# Side chains at the interface between a minibinder and MgtE

The target was the magnesium transporter MgtE from Actinomycetes, or possibly one domain of it: MPLELHDENATLIGVVTVDEVEQLVGWLRSCQRPRVSLRRCNHLHTGALQALLLFRPKISAAPKDAFLTSQVLPLLTGSNGDTGRQGTEPP

The starting design was a 93-residue minibinder: MKRELKKFLDNVEKIIDLVERNPKEAGATEAEEIIEDLENILKEYKDYLSEKKIEEIKKIIEEMDEELKKNKKDILRIARAYKKLIKRIKKIV

Modelled complex:
Amino acid sequence: MPLELHDENATLIGVVTVDEVEQLVGWLRSCQRPRVSLRRCNHLHTGALQALLLFRPKISAAPKDAFLTSQVLPLLTGSNGDTGRQGTEPP
Amino acid sequence: MKRELKKFLDNVEKIIDLVERNPKEAGATEAEEIIEDLENILKEYKDYLSEKKIEEIKKIIEEMDEELKKNKKDILRIARAYKKLIKRIKKIV
């Protein structure tokens, strides 16, 4: 099952395809404090990535996949101040 | 509706940037998924776009697919072409 959805927790597993996006969006819309584990995720379809970028759930577990960890995870957690370079811009 | 489509396209640009930074790992698979996403969103918004705009966007998506097939081993070239093509789509919508 590429998606295991519970009340406030979701686990994305293996290859998450376009077929999972509608269900993922519906779950994200209905959940007040969504938490998403990427621990077992090996590939995230761009449509699913778009849903995560839109809703910004807490990422409860980082992926083991190196690309997802190094390049995708920062996009999803950037709202925690990682995108800010406020002290480095000239006044 | 129009704001949602524009936000979708902005996120596509972010994903293209990710592909450009990660040509080995993100590769042709991500480029194929972008085309799929664009085709699906066009189908979703067909009632909100004129037939002329739909035709123009379809031609741009075909150009994206041609770039993918032509340059499969050169992901950087694909990503750079996609950046230009997405900007053309954004001007139409």

The site centred on a helical stretch of the target bearing T46, G47, L49, Q50, L53 and L54. Binder helix 1 lay against it and, with the following loop, reached target F67, Q71 and V72. Binder helix 2 presented acidic side chains to the start of that stretch and to the target's loop residues H43 and H45.

None of these binders was made or assayed; all structures and outcomes were computed. Each mutant was built on, and compared with, the best design so far, called the template.

## 1. N40L

Binder N40, on helix 2, had no steady contact with the target. With N40L, the modelled complex seemed more tightly bound, and the mutant became the template. The leucine only grazed target V18. A nonpolar side chain probably suited that neighbour better than an amide, though so light a contact explained little.

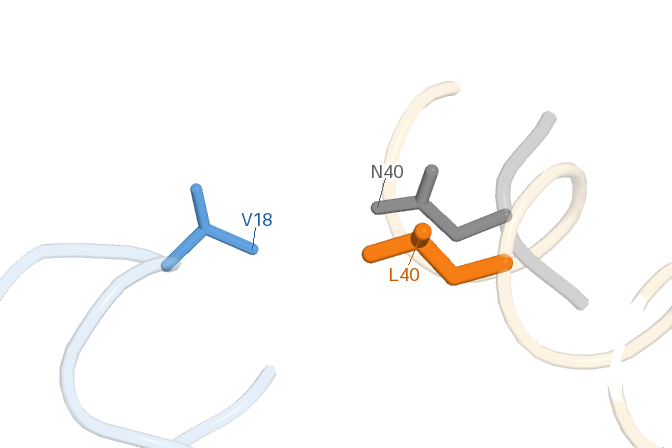
N40L beside target V18, with the old side chain gray, the new one orange and target residues blue. Throughout, dashed lines are the polar contacts of just the one model drawn; the discussion ignores those that don't recur across predictions.

## 2. E33Q

Binder E33, on helix 2, hydrogen-bonded to target H43 and the backbone of T46, and packed against H45 and T46. Introduced into the template, E33Q was predicted to loosen binding greatly, and no reliable pose emerged. Glutamine keeps glutamate's size but loses its charge and replaces an acceptor oxygen with a donor group, suggesting that the carboxylate itself mattered.

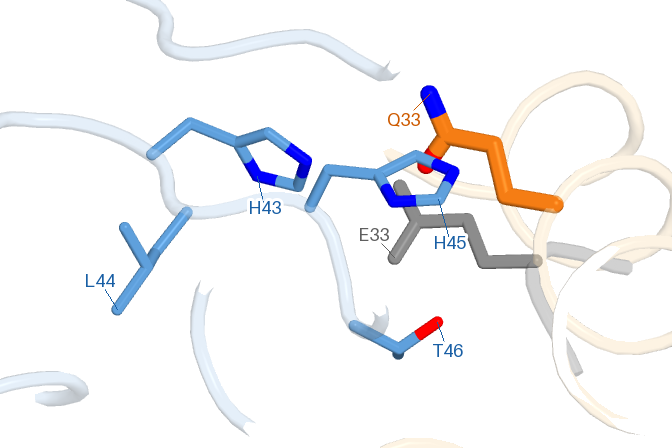
E33Q with target H43, L44, H45 and T46.

## 3. E33L

E33L put a nonpolar side chain where the binder's glutamate had met target H43, H45 and T46. Predicted binding fell far below the template's. The mutant could not be placed with confidence, plausibly because leucine's side chain offered no hydrogen bonds to this polar patch.

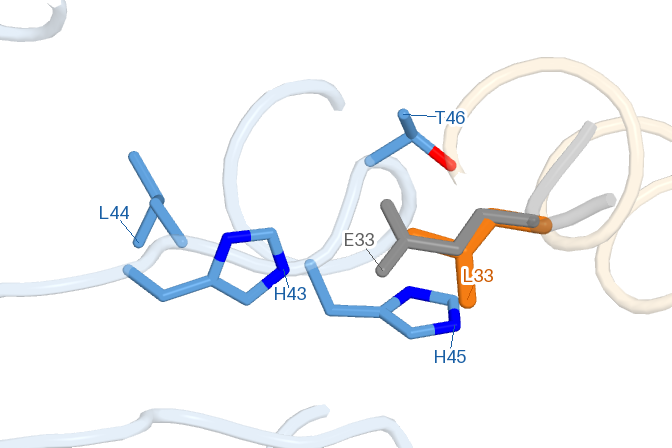
E33L laid onto the template's pose, beside target H43, L44, H45 and T46.

## 4. I34S

Binder I34, on helix 2, only brushed target T46. Compared with the template, the I34S mutant ranked lower for predicted binding. Serine brushed T46 too, so the contacts did not explain the loss. Isoleucine may have supported the binder's own helix packing.

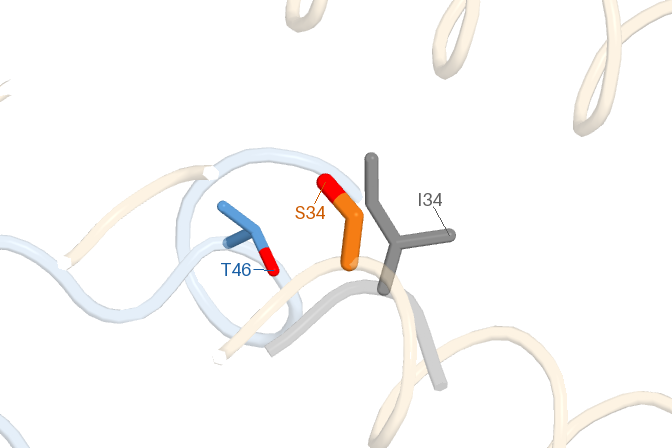
I34S beside target T46.

## 5. E67I

The binder was altered by E67I, on helix 3, where the glutamate had no steady target contact. Its predicted grip tightened, and E67I joined N40L in the template.

Isoleucine made no steady contact either. Elsewhere, binder L18 gained packing against target V72, while binder N11 lost packing against target Q50. An indirect effect through the binder's fold was possible, but the cause remained unclear.

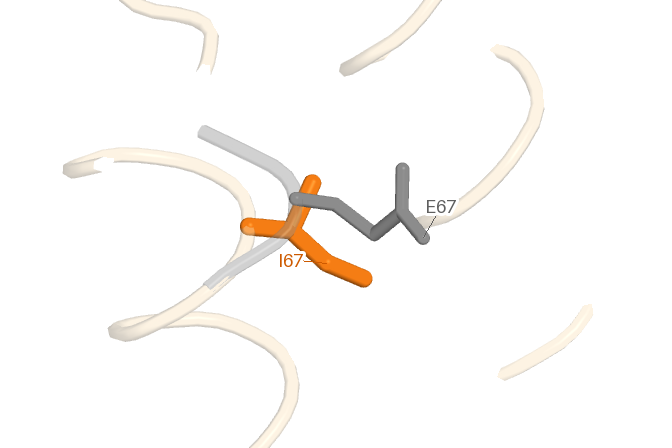
E67I, with no target residue near enough to be drawn.

## 6. E36D

E36D shortened a side chain on binder helix 2 that hydrogen-bonded to target H45. Computed affinity went down. The aspartate made only marginal contact with H45. Since the charge was unchanged, the likely problem was reach: one methylene fewer left the carboxylate poorly placed for the bond.

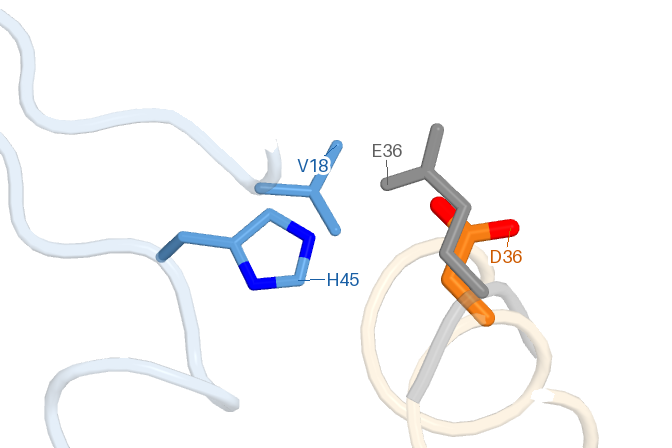
E36D with target V18 and H45.

## 7. I15W

Binder I15, on helix 1, nestled against target T46, L49 and Q50. With I15W, the modelled complex seemed far more loosely bound. No dependable pose was found. The indole ring was probably too bulky for a spot where the binder and target helices lay close together.

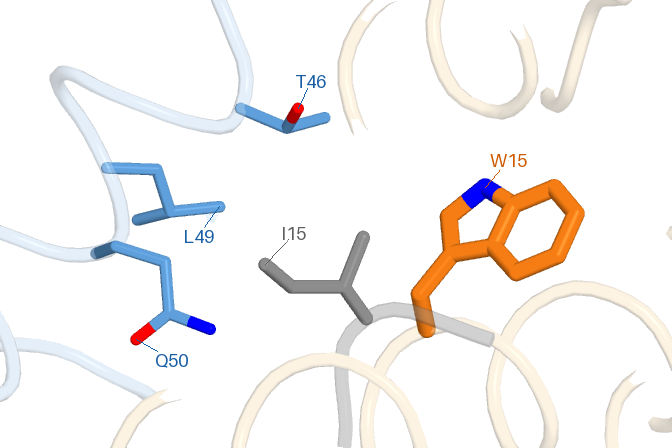
I15W overlaid on the template's pose, with target T46, L49 and Q50.

## 8. D37N

Binder D37, on helix 2, hydrogen-bonded to target T46 and the backbone of G47. Built into the template, D37N loosened predicted binding.

Asparagine rested against target T46, G47 and Q50 but made neither bond. Packing shifted elsewhere: binder I15 gained target L53, and binder E36 and L40 gained target V18, while binder L18 and E30 lost target V72 and T46, respectively. The start of a helix exposes backbone NH groups and often favors a nearby negative charge, which may explain the preference for aspartate.

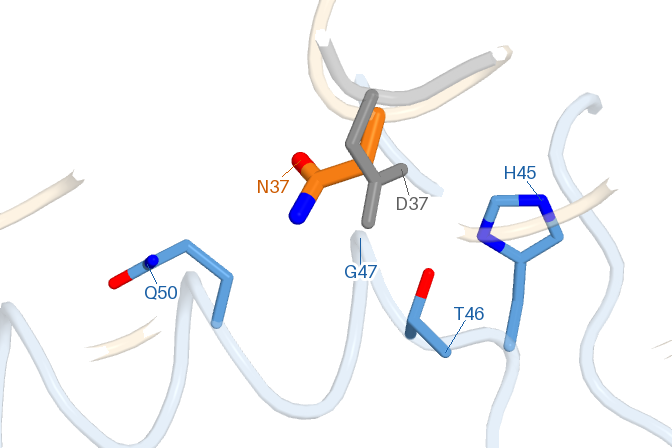
D37N with target H45, T46, G47 and Q50.

## 9. E25Y

E25Y replaced a binder loop residue that leaned on target F67. Predicted binding was down relative to the template. Tyrosine leaned on F67 as well, leaving no evident cause in the contacts. Offering one aromatic ring to another was not enough to improve the design.

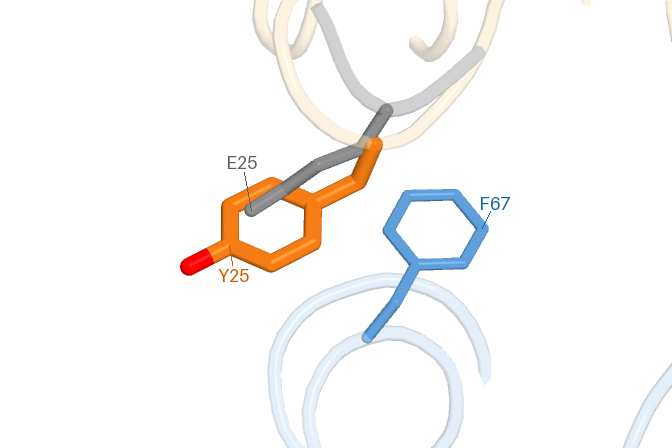
E25Y beside target F67.

## 10. N11A

Binder N11, on helix 1, packed against target L53. Set against the template, the N11A mutant ranked far lower for predicted binding. Its position on the target was uncertain. Alanine may have left a gap, or removed a useful polar group near target Q50, to which the asparagine had hydrogen-bonded in the starting design.

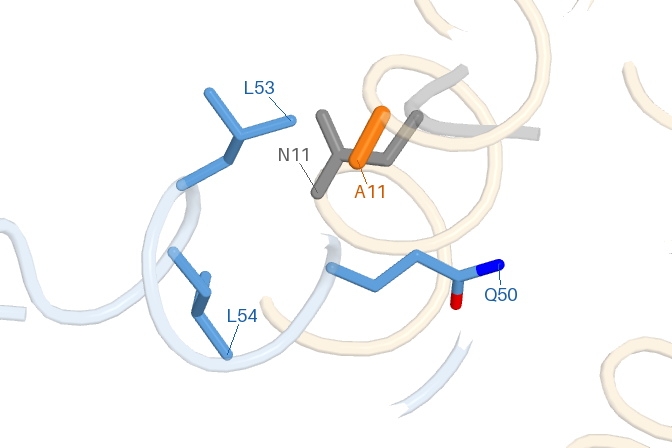
N11A with target Q50, L53 and L54.

## 11. F8R

Binder F8, on helix 1, packed against target Q50 and hydrogen-bonded to it through the binder's backbone. When the binder was altered by F8R, its predicted grip tightened greatly. The template now carried F8R/N40L/E67I.

Arginine hydrogen-bonded to target Q50 and packed against both Q50 and L54. Binder E4 gained a salt bridge to target R29 and packing against L54, and binder I15 reached target L53. These gains apparently outweighed the arginine's closeness to the like charge of target R29. They also came with losses: binder L18 no longer packed against target V72, and binder D37 gave up its hydrogen bonds to target T46 and G47.

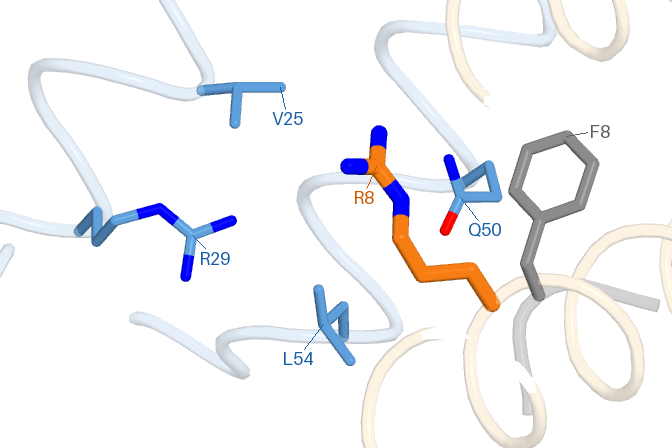
F8R with target V25, R29, Q50 and L54.

## 12. R8K

R8K kept the positive charge of the binder residue that hydrogen-bonded to target Q50 and lay against Q50 and L54. Computed affinity dropped sharply.

Lysine retained only the packing against target L54. Binder L18 regained target V72, but binder E4, E36 and L40 lost packing against target L54, V18 and V21, respectively. Charge alone therefore seemed insufficient; arginine's longer side chain and broad guanidinium group probably engaged Q50 in a way lysine could not.

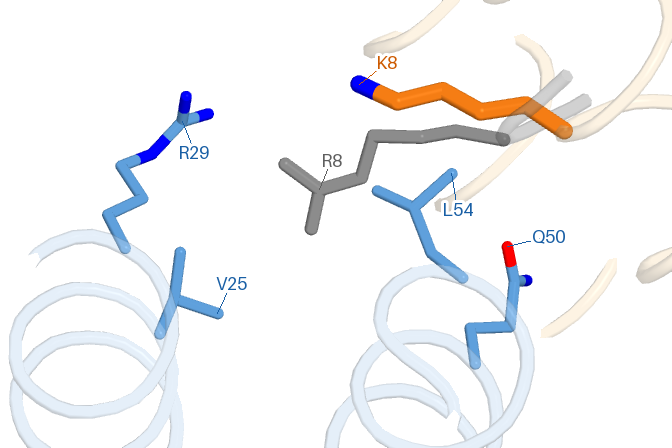
R8K with target V25, R29, Q50 and L54.

## 13. L40S

In this template, binder L40 sat against target V18, V21 and E22. With L40S, the modelled complex seemed much more loosely bound. No trustworthy pose was obtained. Small, polar serine presumably could not cover the two valines as leucine had.

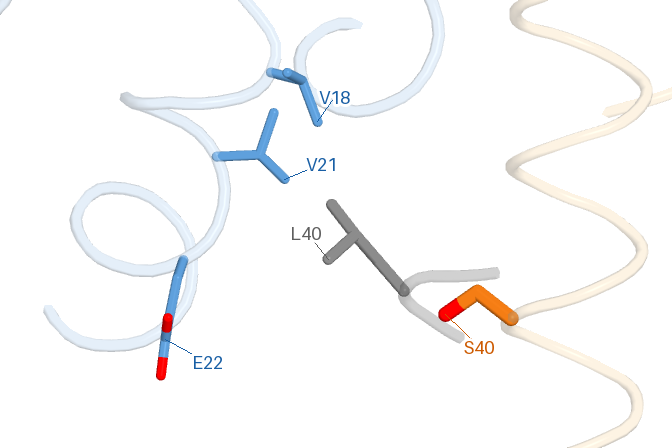
L40S with target V18, V21 and E22.

## 14. I15E

Binder I15 now packed against target T46, L49, Q50 and L53. Placed in the template, I15E was predicted to loosen binding severely, and the binding mode was unresolved. Burying a carboxylate beside leucines was probably costly. Together with I15W, this suggested that the position needed both nonpolar character and moderate size.

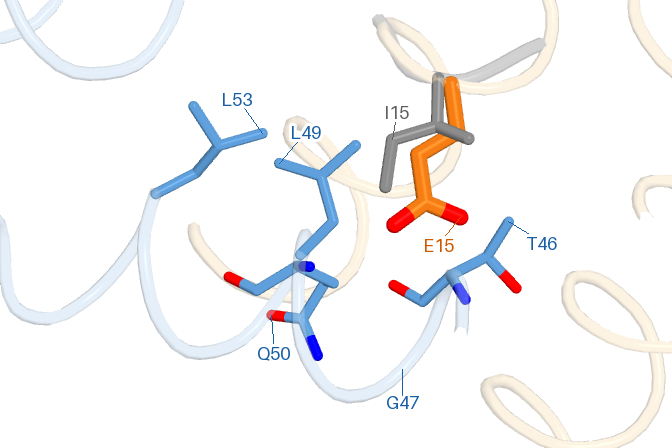
I15E laid onto the template's pose, with target T46, G47, L49, Q50 and L53.

## 15. R8H

R8H put an imidazole ring where the binder's arginine had engaged target Q50 and L54, close to R29. Predicted binding was far down on the template's.

Histidine still hydrogen-bonded to target Q50 and packed against Q50 and L54, so local contacts did not account for the drop. On helix 2, the backbones of binder E33 and I34 lost hydrogen bonds to target T46, and packing against T46 was lost by I34 and gained by binder D37. The shorter side chain may have changed how the whole binder sat.

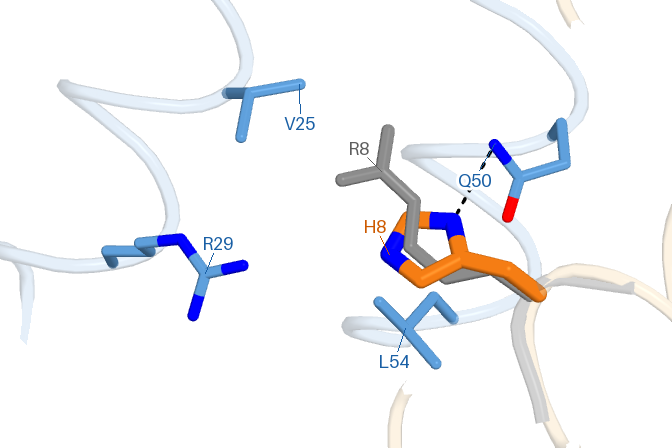
R8H with target V25, R29, Q50 and L54.

## 16. L40N

L40N restored the binder's starting residue in place of the leucine touching target V18, V21 and E22. Benchmarked against the template, the mutant ranked far lower for predicted binding. It had no reliable pose, and the loss again suggested a preference for nonpolar packing here. The reversal cost more than N40L had gained, perhaps because the leucine had since become more fully engaged.

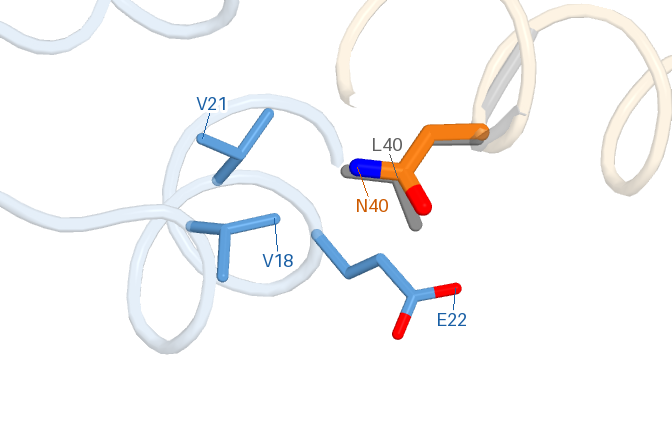
L40N overlaid on the template's pose, with target V18, V21 and E22.

## 17. D37Y

Binder D37 now lay against target G47 and Q50 and hydrogen-bonded to Q50. The binder was altered by D37Y, and its predicted grip loosened greatly. The complex could not be modelled confidently. Like asparagine, tyrosine removed the charge, and its large ring probably also crowded the close approach to target G47.

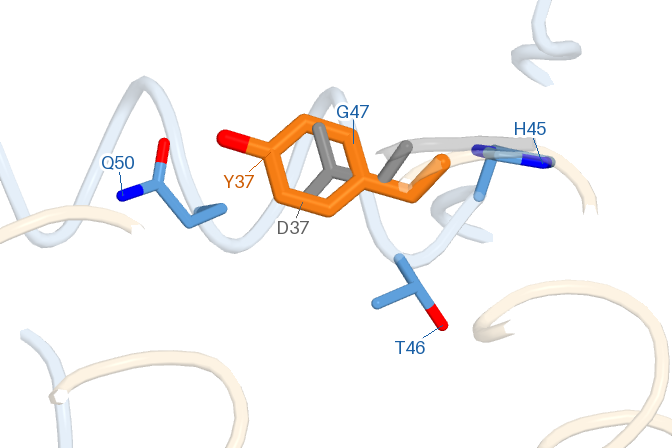
D37Y with target H45, T46, G47 and Q50.

## 18. E33H

E33H replaced the binder glutamate that hydrogen-bonded to target H43 and T46 and packed against H45 and T46. Computed affinity declined, and the template was kept.

Histidine retained only the packing against target H45. Binder I34 lost its backbone hydrogen bond to target T46, and binder L40 its packing against target V18. However, binder E30 picked up a hydrogen bond to target H43, and binder D37 settled against T46. This partial compensation may explain why the loss was milder than those of E33Q and E33L, although they were made on an earlier template.

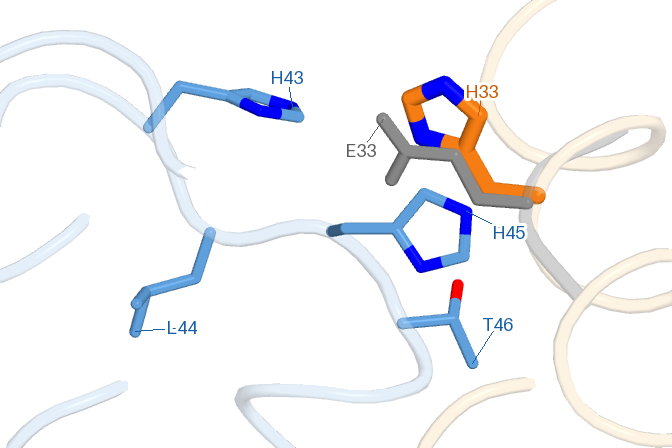
E33H with target H43, L44, H45 and T46.

## The final design

The best design overall was mutant 11, carrying F8R/N40L/E67I: MKRELKKRLDNVEKIIDLVERNPKEAGATEAEEIIEDLELILKEYKDYLSEKKIEEIKKIIEEMDEILKKNKKDILRIARAYKKLIKRIKKIV

It ranked far above the starting design for predicted binding, and its interface was modelled with confidence. Salt bridges joined binder E4 and E44 to target R29, binder K7 to target D82, and binder K43 to target E22, though none of these binder residues was mutated.

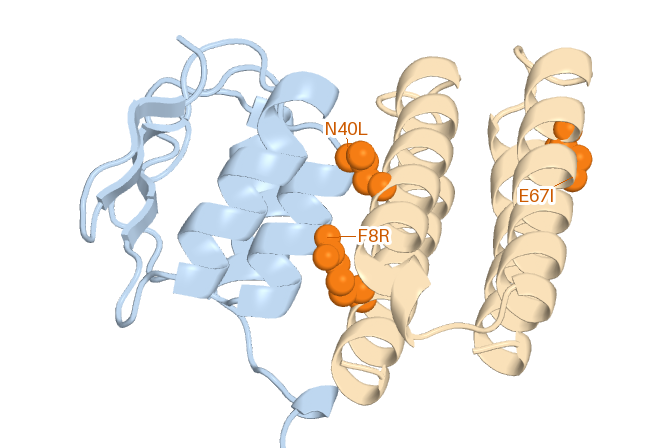
The whole final complex, with the target pale blue, the binder pale orange and side chains differing from the start as orange spheres.

## What this target wanted from a binder

On binder helix 1, the predictions favored arginine at position 8, against target Q50 and L54, over phenylalanine, lysine or histidine. They favored asparagine over alanine at position 11. Position 15 was best served by a medium-sized nonpolar side chain, isoleucine, with added bulk or negative charge to be avoided.

On binder helix 2, they favored carboxylates of suitable length facing the target's histidine loop and the adjoining helix: glutamate at 33 and 36, and aspartate at 37. Leucine at 40 covered target V18 and V21. Removing the charge at 33 or 37, shortening 36, or putting serine or asparagine at 40 all weakened predicted binding.

For reasons the contacts left open, the predictions also favored isoleucine over serine at binder position 34, isoleucine over glutamate at 67, and glutamate over tyrosine at 25.